# Nanobody mutants against a Tissierellales head-tail connector protein

The target was a head-tail connector protein from Tissierellales, possibly a single domain of it.

Target sequence: MINLQETKEWLRVDYDEDDTQIQLLIDTAETYLRDSIDDFDIKLVNDKFKNKAKLVMLVLVTNWYDNREFTELNVDEKVRYTINSLIQQMKHGYYGDINE

Starting nanobody, numbered sequentially along the chain: QVQLVETGGGLVQTGGSLRLSCKASGRPVSTINVGWFRQAPGKERDFVAKITSNSGITTYADSVKGRFTISRDNASNMVYLLMNNLKPEDTAVYYCAAQKFVDGPRGPILRYVYWGQGTQVTVSS

This is the structural model for those sequences.
């Protein structure tokens, strides 16, 4: 999926002290997608689906990392709104069919 | 849907060791966040340890750090809790639990929603 190094590049983090925390956020973002999207692991073989998943994960990790002082990892309303179109595409079809 | 079944509880003397097992079914254990909790009689359920999906990052309650080890075997779909240097204070029913994102007041949030039946651990003096 996304790895630690590319995620750190996205976050513009060039030090190692937060590596375990960032990896935790990567894992949590993957859990969010898997819980939100039926057949996530089956769909992941498709490159368009995979690219959308990577982008959503980076957005989630960025939000949580920017707010890392909080103890809960909720997906707040503003973040959901930002990624909603991608999530709907991932849920409903390879090519945007909402009945898939 | 995830089902969890704990085994391995029992009676052990102070200073002893015990390994609890949690058999997961319904999903590969590598794809779920799994934690151990414990509840002593008359007390609230307390967090013990967790292991994350994918990377397997572990977290421990302060009271068990250095004595307990959580681990995962993907081939058998098992999560383990190795408990060393047990104390009478560790006496409790131990539960295996798994997280899922659910609707919360401020949007989706991770909650432990899948629970096993519990296994009794008793540490004698």
């Amino acid at each position: 999926m996304i790895n630690l190094q590319e995620t750190k590049e996205w976050l513009r983090v060039d030090y190692d002290e937060d590596d375990t925390q960032i990896q935790l956020l990567i894992d949590t973002a993957e859990t969010y997608l898997r819980d939100s999207i039926d057949d996530f692991d089956i769909k992941l073989v498709n490159d368009k689906f995979k690219n959308k998943a990577k982008l959503v994960m980076l957005v989630l990790v960025t939000n949580w990392y920017d707010n890392r002082e909080f103890t809960e990892l909720n997906v707040d309303e503003k973040v959901r709104y930002t990624i909603n179109s991608l999530i709907q595409q991932m849920k409903h079809g390879y090519y945007g069919d909402i009945n898939e | 849907q995830v089902q969890l079944v704990e085994t391995g509880g029992g009676l052990v003397q102070t200073g002893g060791s015990l390994r609890l097992s949690c058999k997961a079914s319904g999903r590969p254990v590598s794809t779920i966040n799994v934690g151990w909790f414990r509840q002593a009689p008359g007390k609230e359920r307390d967090f013990v340890a967790k292991i994350t999906s994918n990377s397997g990052i572990t977290t421990y309650a302060d009271s068990v750090k250095g004595r307990f080890t959580i681990s995962r075997d993907n081939a058998s779909n098992m999560v383990y809790l190795l408990m060393n240097n047990l104390k009478p204070e560790d006496t409790a029913v131990y539960y295996c639990a798994a997280q899922k994102f659910v609707d919360g007041p401020r949007g989706p949030i991770l909650r432990y929603v899948y629970w096993g039946q519990g296994t009794q651990v008793t540490v004698s003096s």

All structures and shifts in binding described here came from computation, and none was measured.

1. Ile109Thr changed a CDR3 isoleucine that rested against Glu72 and Asn74 in a target loop. Predicted binding was improved, and this mutant became the parent sequence. The threonine lost the Glu72 contact but stayed against Asn74 and hydrogen-bonded to it. A small side chain with a hydroxyl probably suited this polar patch better than a purely hydrocarbon one.

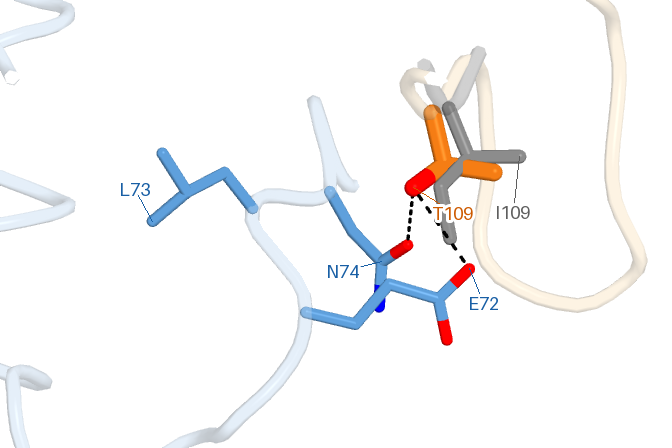
Ile109Thr near Glu72, Leu73 and Asn74, with the old side chain gray, the new one orange and target residues blue. Only one of the repeated predictions is pictured each time, with dashes for its possible hydrogen bonds; some don't hold up in repeat predictions, and the text doesn't count them.

2. Gly107Glu added an acidic side chain to CDR3, where the glycine only grazed the target's Asn74 and Val75. The result was a predicted loss, so the parent sequence was kept. The mutant could not be placed on the target with confidence. Glycine allows backbone angles that other residues resist, and the loop may have needed that freedom.

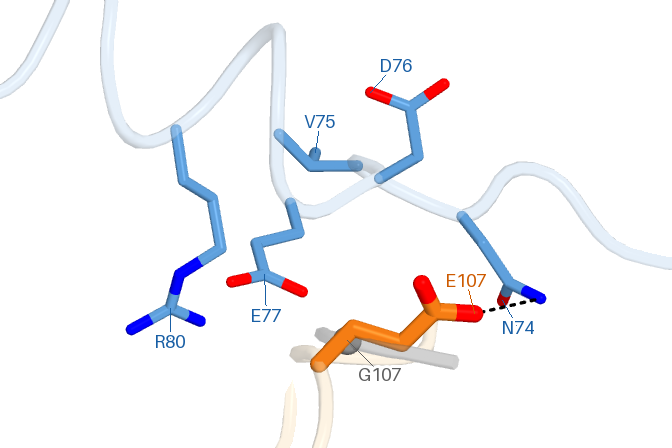
Gly107Glu with target residues Asn74, Val75, Asp76, Glu77 and Arg80.

3. Ser55Asn altered a CDR2 serine that lay against the target's Gln23 and hydrogen-bonded to both Gln23 and Asp27, with its backbone also bonding to Asp27. Predicted binding was sharply reduced, and no reliable pose emerged. Asparagine can form hydrogen bonds too, but its larger amide probably could not reproduce the serine's close fit against the target helix.

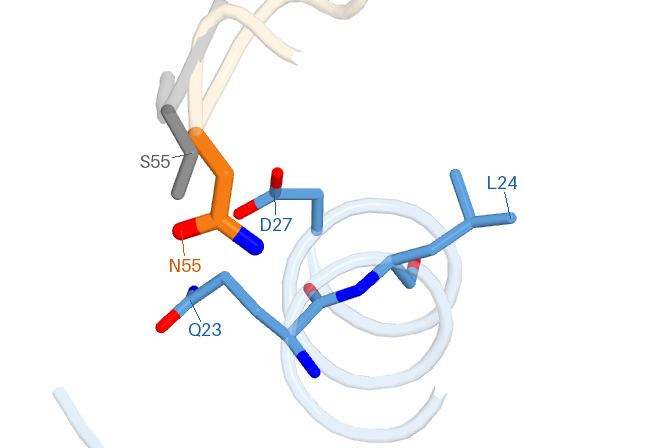
Ser55Asn overlaid on the parent's pose, beside target residues Gln23, Leu24 and Asp27.

4. Asn54His replaced the neighboring CDR2 residue, which hydrogen-bonded to the target's Asp27. The change was predicted to destabilize the complex severely. With the mutant's position uncertain, the cause could only be inferred: the rigid imidazole ring may have been too bulky for this part of the loop.

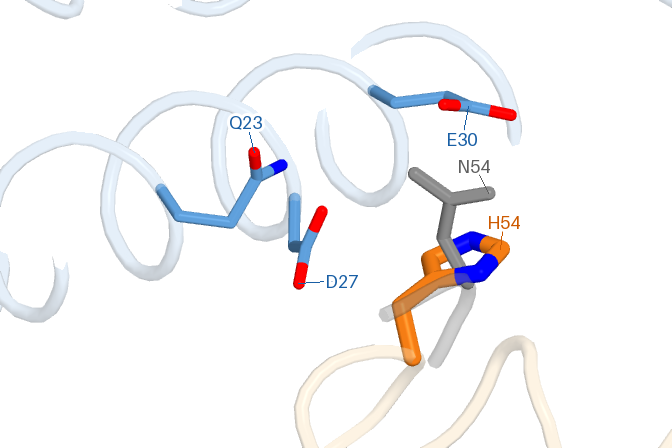
Asn54His with target residues Gln23, Asp27 and Glu30.

5. Gly107Leu put a hydrophobic side chain on the CDR3 glycine that skimmed the target's Asn74 and Val75. A large predicted loss followed, with no dependable binding arrangement. Since both a charged and a nonpolar replacement had fared worse, the likelier explanation was a need for glycine's small size or flexibility.

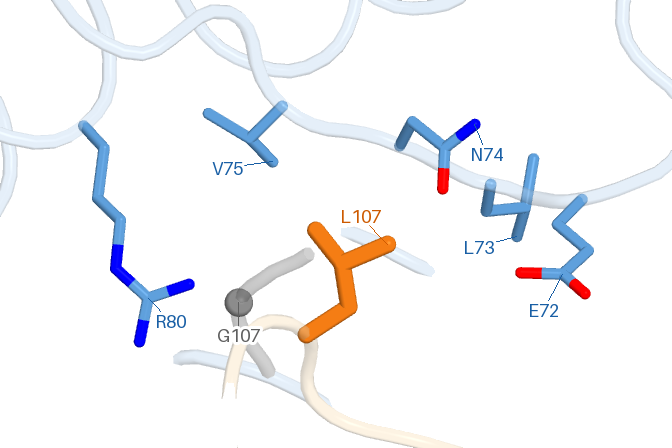
Gly107Leu near the target's Glu72 to Val75 and Arg80.

6. Ser55Leu swapped the CDR2 serine bonded to the target's Gln23 and Asp27 for a branched hydrocarbon. Predicted binding fell steeply, and the complex could not be modelled convincingly. Leucine has no side-chain group for hydrogen bonding and, like asparagine, needs more room than serine. Either could have mattered.

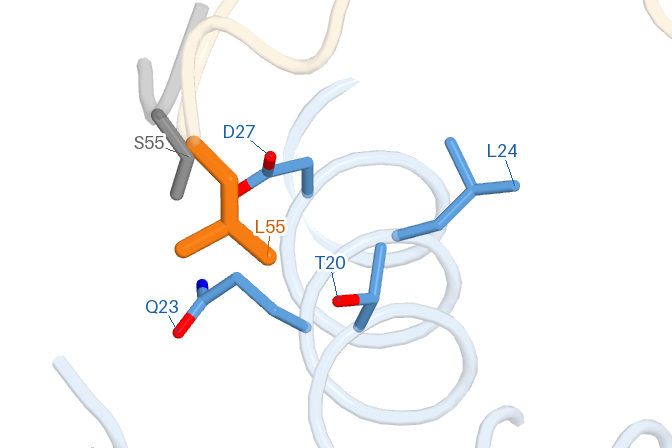
Ser55Leu overlaid on the parent's pose, beside target residues Thr20, Gln23, Leu24 and Asp27.

7. Arg106Ile changed a CDR3 arginine that, in the parent sequence, formed a salt bridge with the target's Glu72. This was predicted to destabilize the complex greatly, and the pose was left unresolved. Losing the charge pair was a plausible cause, although a β-branched residue might also have distorted the loop.

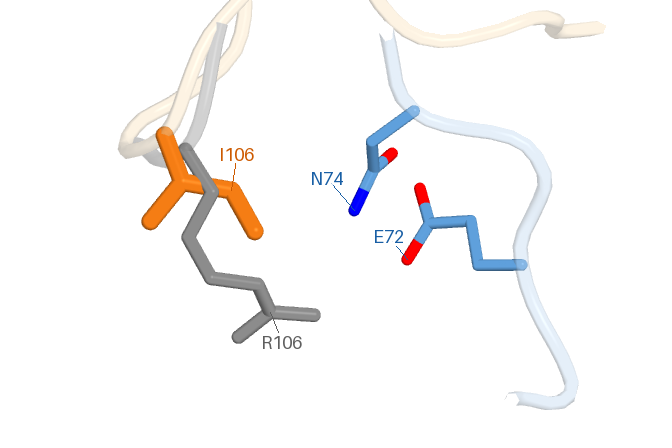
Arg106Ile with target residues Glu72 and Asn74.

8. Pro108Arg replaced a CDR3 proline that nestled against the target's Tyr32, Val75 and Arg80 and shared a backbone-to-backbone hydrogen bond with Val75. Predicted binding was greatly reduced, with no trustworthy pose. Proline's compact ring both fills space and restrains the backbone. A long, flexible arginine probably did neither job well, and its charge may have been unwelcome near Arg80.

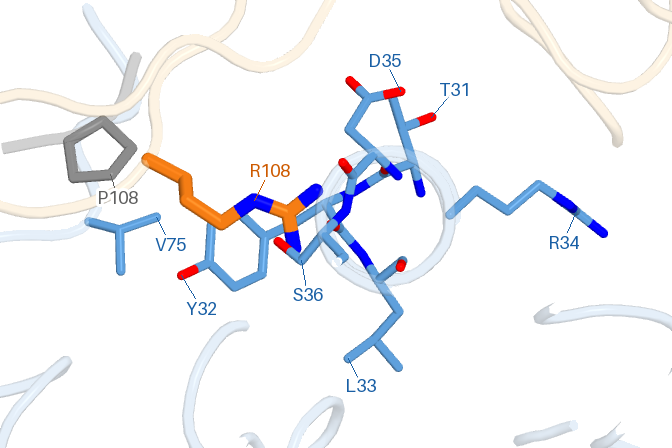
Pro108Arg overlaid on the parent's pose, near the target's Thr31 to Ser36 and Val75.

9. Lys100Arg exchanged one positive side chain for another in CDR3, where the lysine made only slight contact with the target's Asp35. It brought a large predicted gain, and this mutant, carrying Ile109Thr + Lys100Arg, became the parent sequence. The arginine lay against Asp35 and formed a salt bridge with it. Because the charge was the same, the benefit probably came from the reach and broad hydrogen-bonding edge of the guanidinium group.

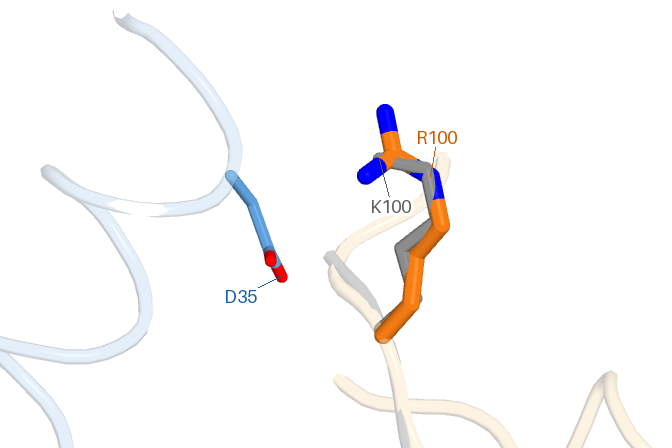
Lys100Arg with the target's Asp35.

10. Arg100Trp substituted an aromatic side chain for the arginine now paired with the target's Asp35. The outcome was a large predicted loss, and no clear pose was found. Tryptophan is big but uncharged and cannot form a salt bridge. Taken with the lysine comparison, this suggested that the site needed a well-placed positive charge more than bulk.

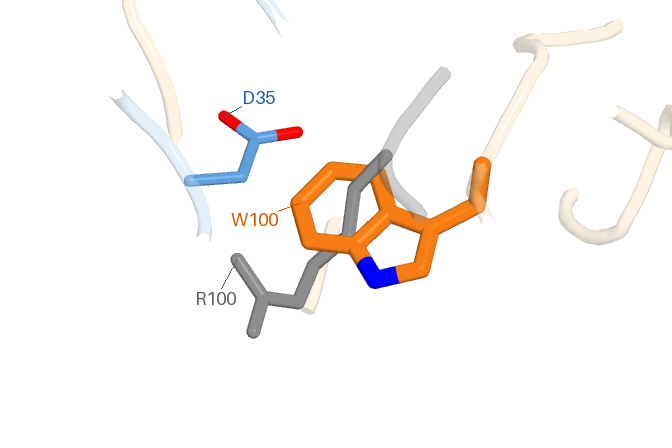
Arg100Trp with the target's Asp35.

11. Phe101Tyr added a hydroxyl to the CDR3 ring that sat among the target's Thr28, Thr31, Tyr32, Trp64 and Val75, while its backbone hydrogen-bonded to Asp35. Predicted binding dropped markedly, and the mutant's placement was unreliable. The pocket may have offered neither room nor a bonding partner for the extra polar group.

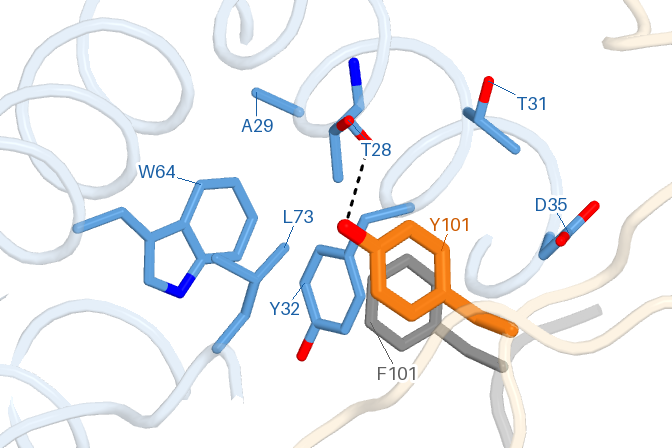
Phe101Tyr among target residues including Thr28, Thr31, Tyr32, Trp64 and Leu73.

12. Asn54Gly removed the side chain from the CDR2 asparagine that hydrogen-bonded to the target's Asp27. Predicted binding was essentially unchanged, and the parent sequence kept its asparagine. The glycine only brushed Asp27, so the hydrogen bond appeared dispensable, unless added flexibility made up for it. This supported the idea that histidine's problem had been its bulk.

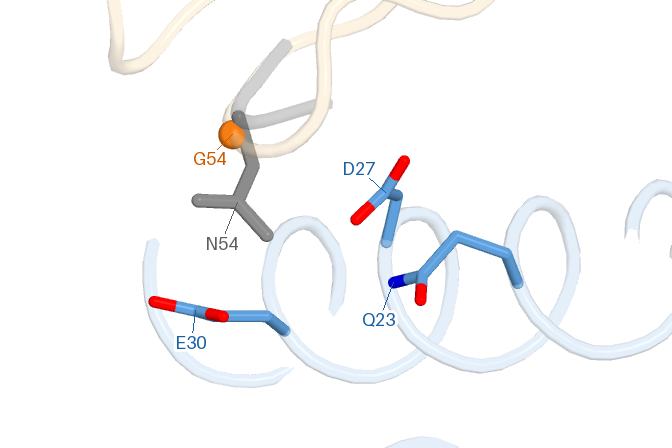
Asn54Gly with target residues Gln23, Asp27 and Glu30.

13. Pro108Ile put a branched nonpolar residue in place of the proline that touched the target's Tyr32, Val75 and Arg80. The change was predicted to destabilize the complex substantially. Isoleucine kept the Tyr32 and Arg80 contacts and the backbone bond to Val75, but no longer packed against Val75. That difference seemed small for so large an effect, so proline's control of loop shape, which arginine also lacked, may have been important.

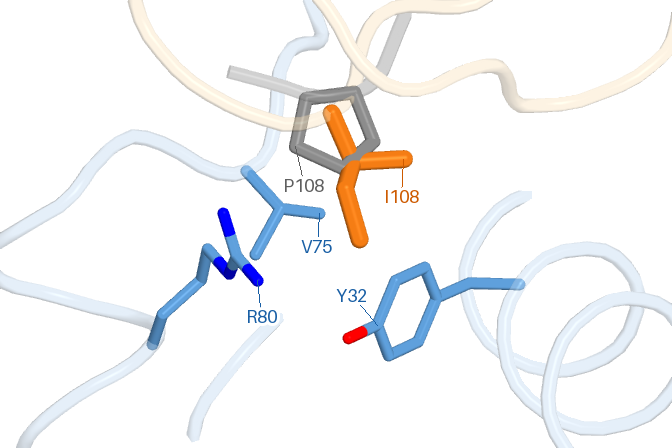
Pro108Ile with target residues Tyr32, Val75 and Arg80.

14. Ser53Arg introduced a long, positive side chain at a CDR2 serine that hydrogen-bonded to the target's Thr31. Predicted binding was much reduced, and no convincing pose remained. The target's Asp27 and Glu30 offered negative charges nearby, but arginine was probably too large for a position so close to the helix.

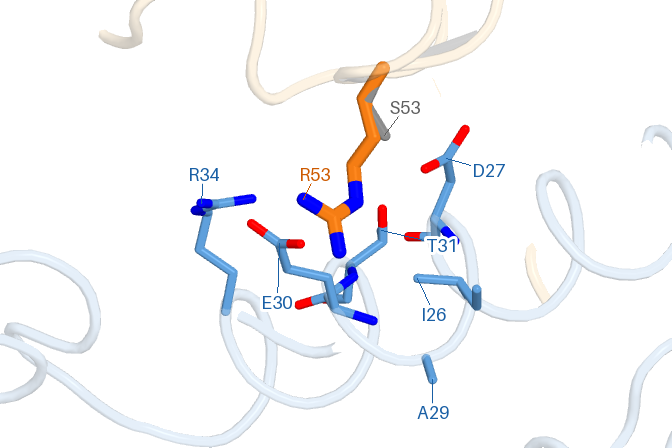
Ser53Arg overlaid on the parent's pose, near target residues including Asp27, Glu30, Thr31 and Arg34.

15. Ser55Asp placed a carboxylate where the CDR2 serine bonded to the target's Gln23 and Asp27. There was a heavy predicted loss, without a credible pose. Aspartate would be expected to repel Asp27. However, neutral asparagine and leucine had also fared poorly, which pointed to a specific need for serine's small hydroxyl side chain.

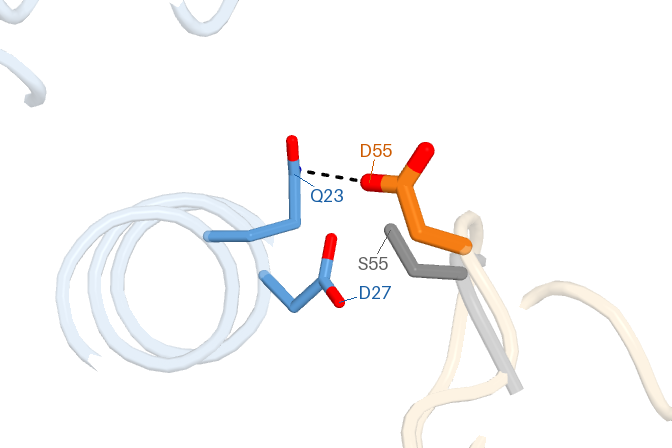
Ser55Asp with target residues Gln23 and Asp27.

16. Leu110Phe enlarged a CDR3 leucine that lightly touched the target's Thr28 and Thr31. Predicted binding was strongly reduced, and the binding arrangement became uncertain. The leucine's sparse contacts did not explain this. One possibility was that the ring crowded the binder's Phe101, which used the same two threonines.

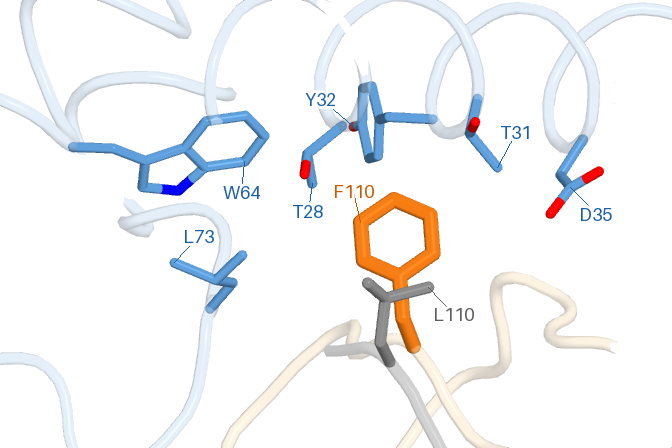
Leu110Phe near target residues including Thr28, Thr31, Tyr32, Trp64 and Leu73.

17. Arg111Leu neutralized a CDR3 arginine that, like Arg106, formed a salt bridge with the target's Glu72. A large predicted loss resulted. The leucine made no consistent contact with the target, presumably because it lacked both the length and the charge to engage Glu72. The remaining arginine evidently could not compensate.

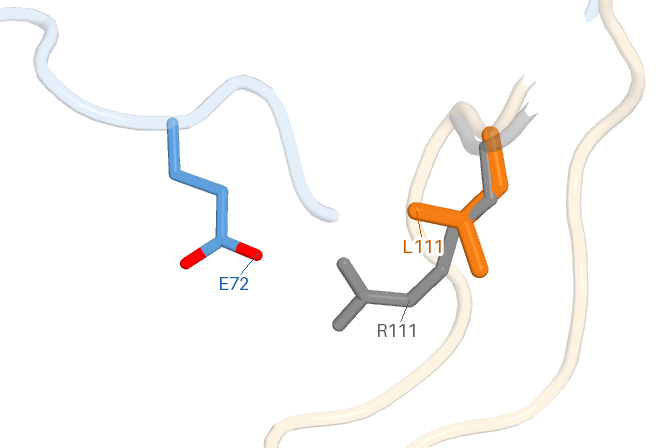
Arg111Leu with the target's Glu72.

18. Phe101Gln traded the ring lodged among the target's Thr28, Thr31, Tyr32, Trp64 and Val75 for a flexible amide. This was predicted to destabilize the complex considerably, and the mutant had no well-defined pose. Glutamine probably could not replace the broad nonpolar surface. Together with the tyrosine result, this suggested a pocket closely matched to phenylalanine.

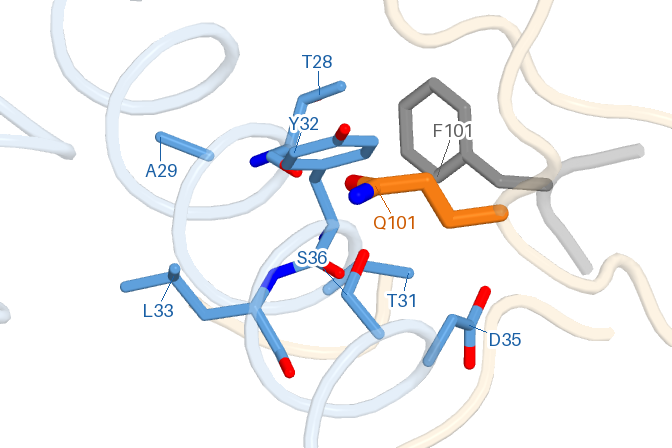
Phe101Gln overlaid on the parent's pose, near target residues including Thr28, Thr31, Tyr32 and Asp35.

The best design overall was Ile109Thr + Lys100Arg. Its predicted binding was much improved over the start, although the modelled interface was only moderately confident. In that model, Thr109 still rested on the target's Asn74, but its earlier hydrogen bond was not seen.

Final sequence: QVQLVETGGGLVQTGGSLRLSCKASGRPVSTINVGWFRQAPGKERDFVAKITSNSGITTYADSVKGRFTISRDNASNMVYLLMNNLKPEDTAVYYCAAQRFVDGPRGPTLRYVYWGQGTQVTVSS

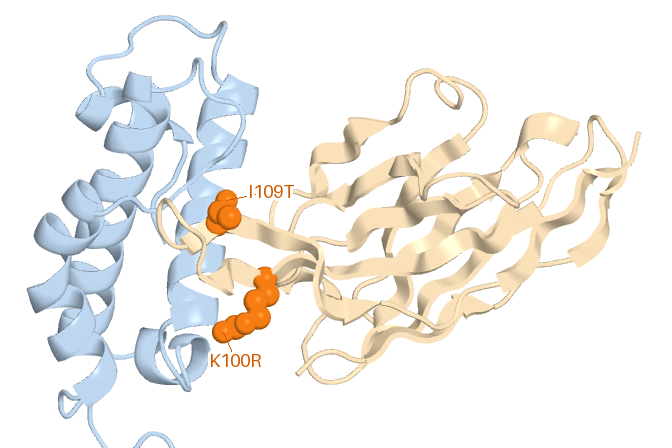
The whole final complex, with the target pale blue, the binder pale orange and the changed side chains, Arg100 and Thr109, as orange spheres.

## What this target wants from a binder

The predictions favored a nonpolar core in CDR3: Phe101 in the pocket formed by the target's Thr28, Thr31, Tyr32, Trp64 and Val75, and Pro108 against Tyr32, Val75 and Arg80. Around it, they favored arginines facing the target's acids, with Arg100 on Asp35 and both Arg106 and Arg111 on Glu72. Small, polar Thr109 suited the target's Asn74.

In CDR2, the predictions favored serines close to the target helix, with Ser53 bonding to Thr31 and Ser55 to Gln23 and Asp27. Position 54 accepted asparagine or glycine. The binder's Arg27, Thr31 and Ile57 also touched the target but were never varied.

The changes to avoid, by these predictions, were larger side chains at binder positions 53, 54, 55, 107 and 110, polar groups at 101, replacement of Pro108, and loss of any of the three salt-bridging CDR3 arginines.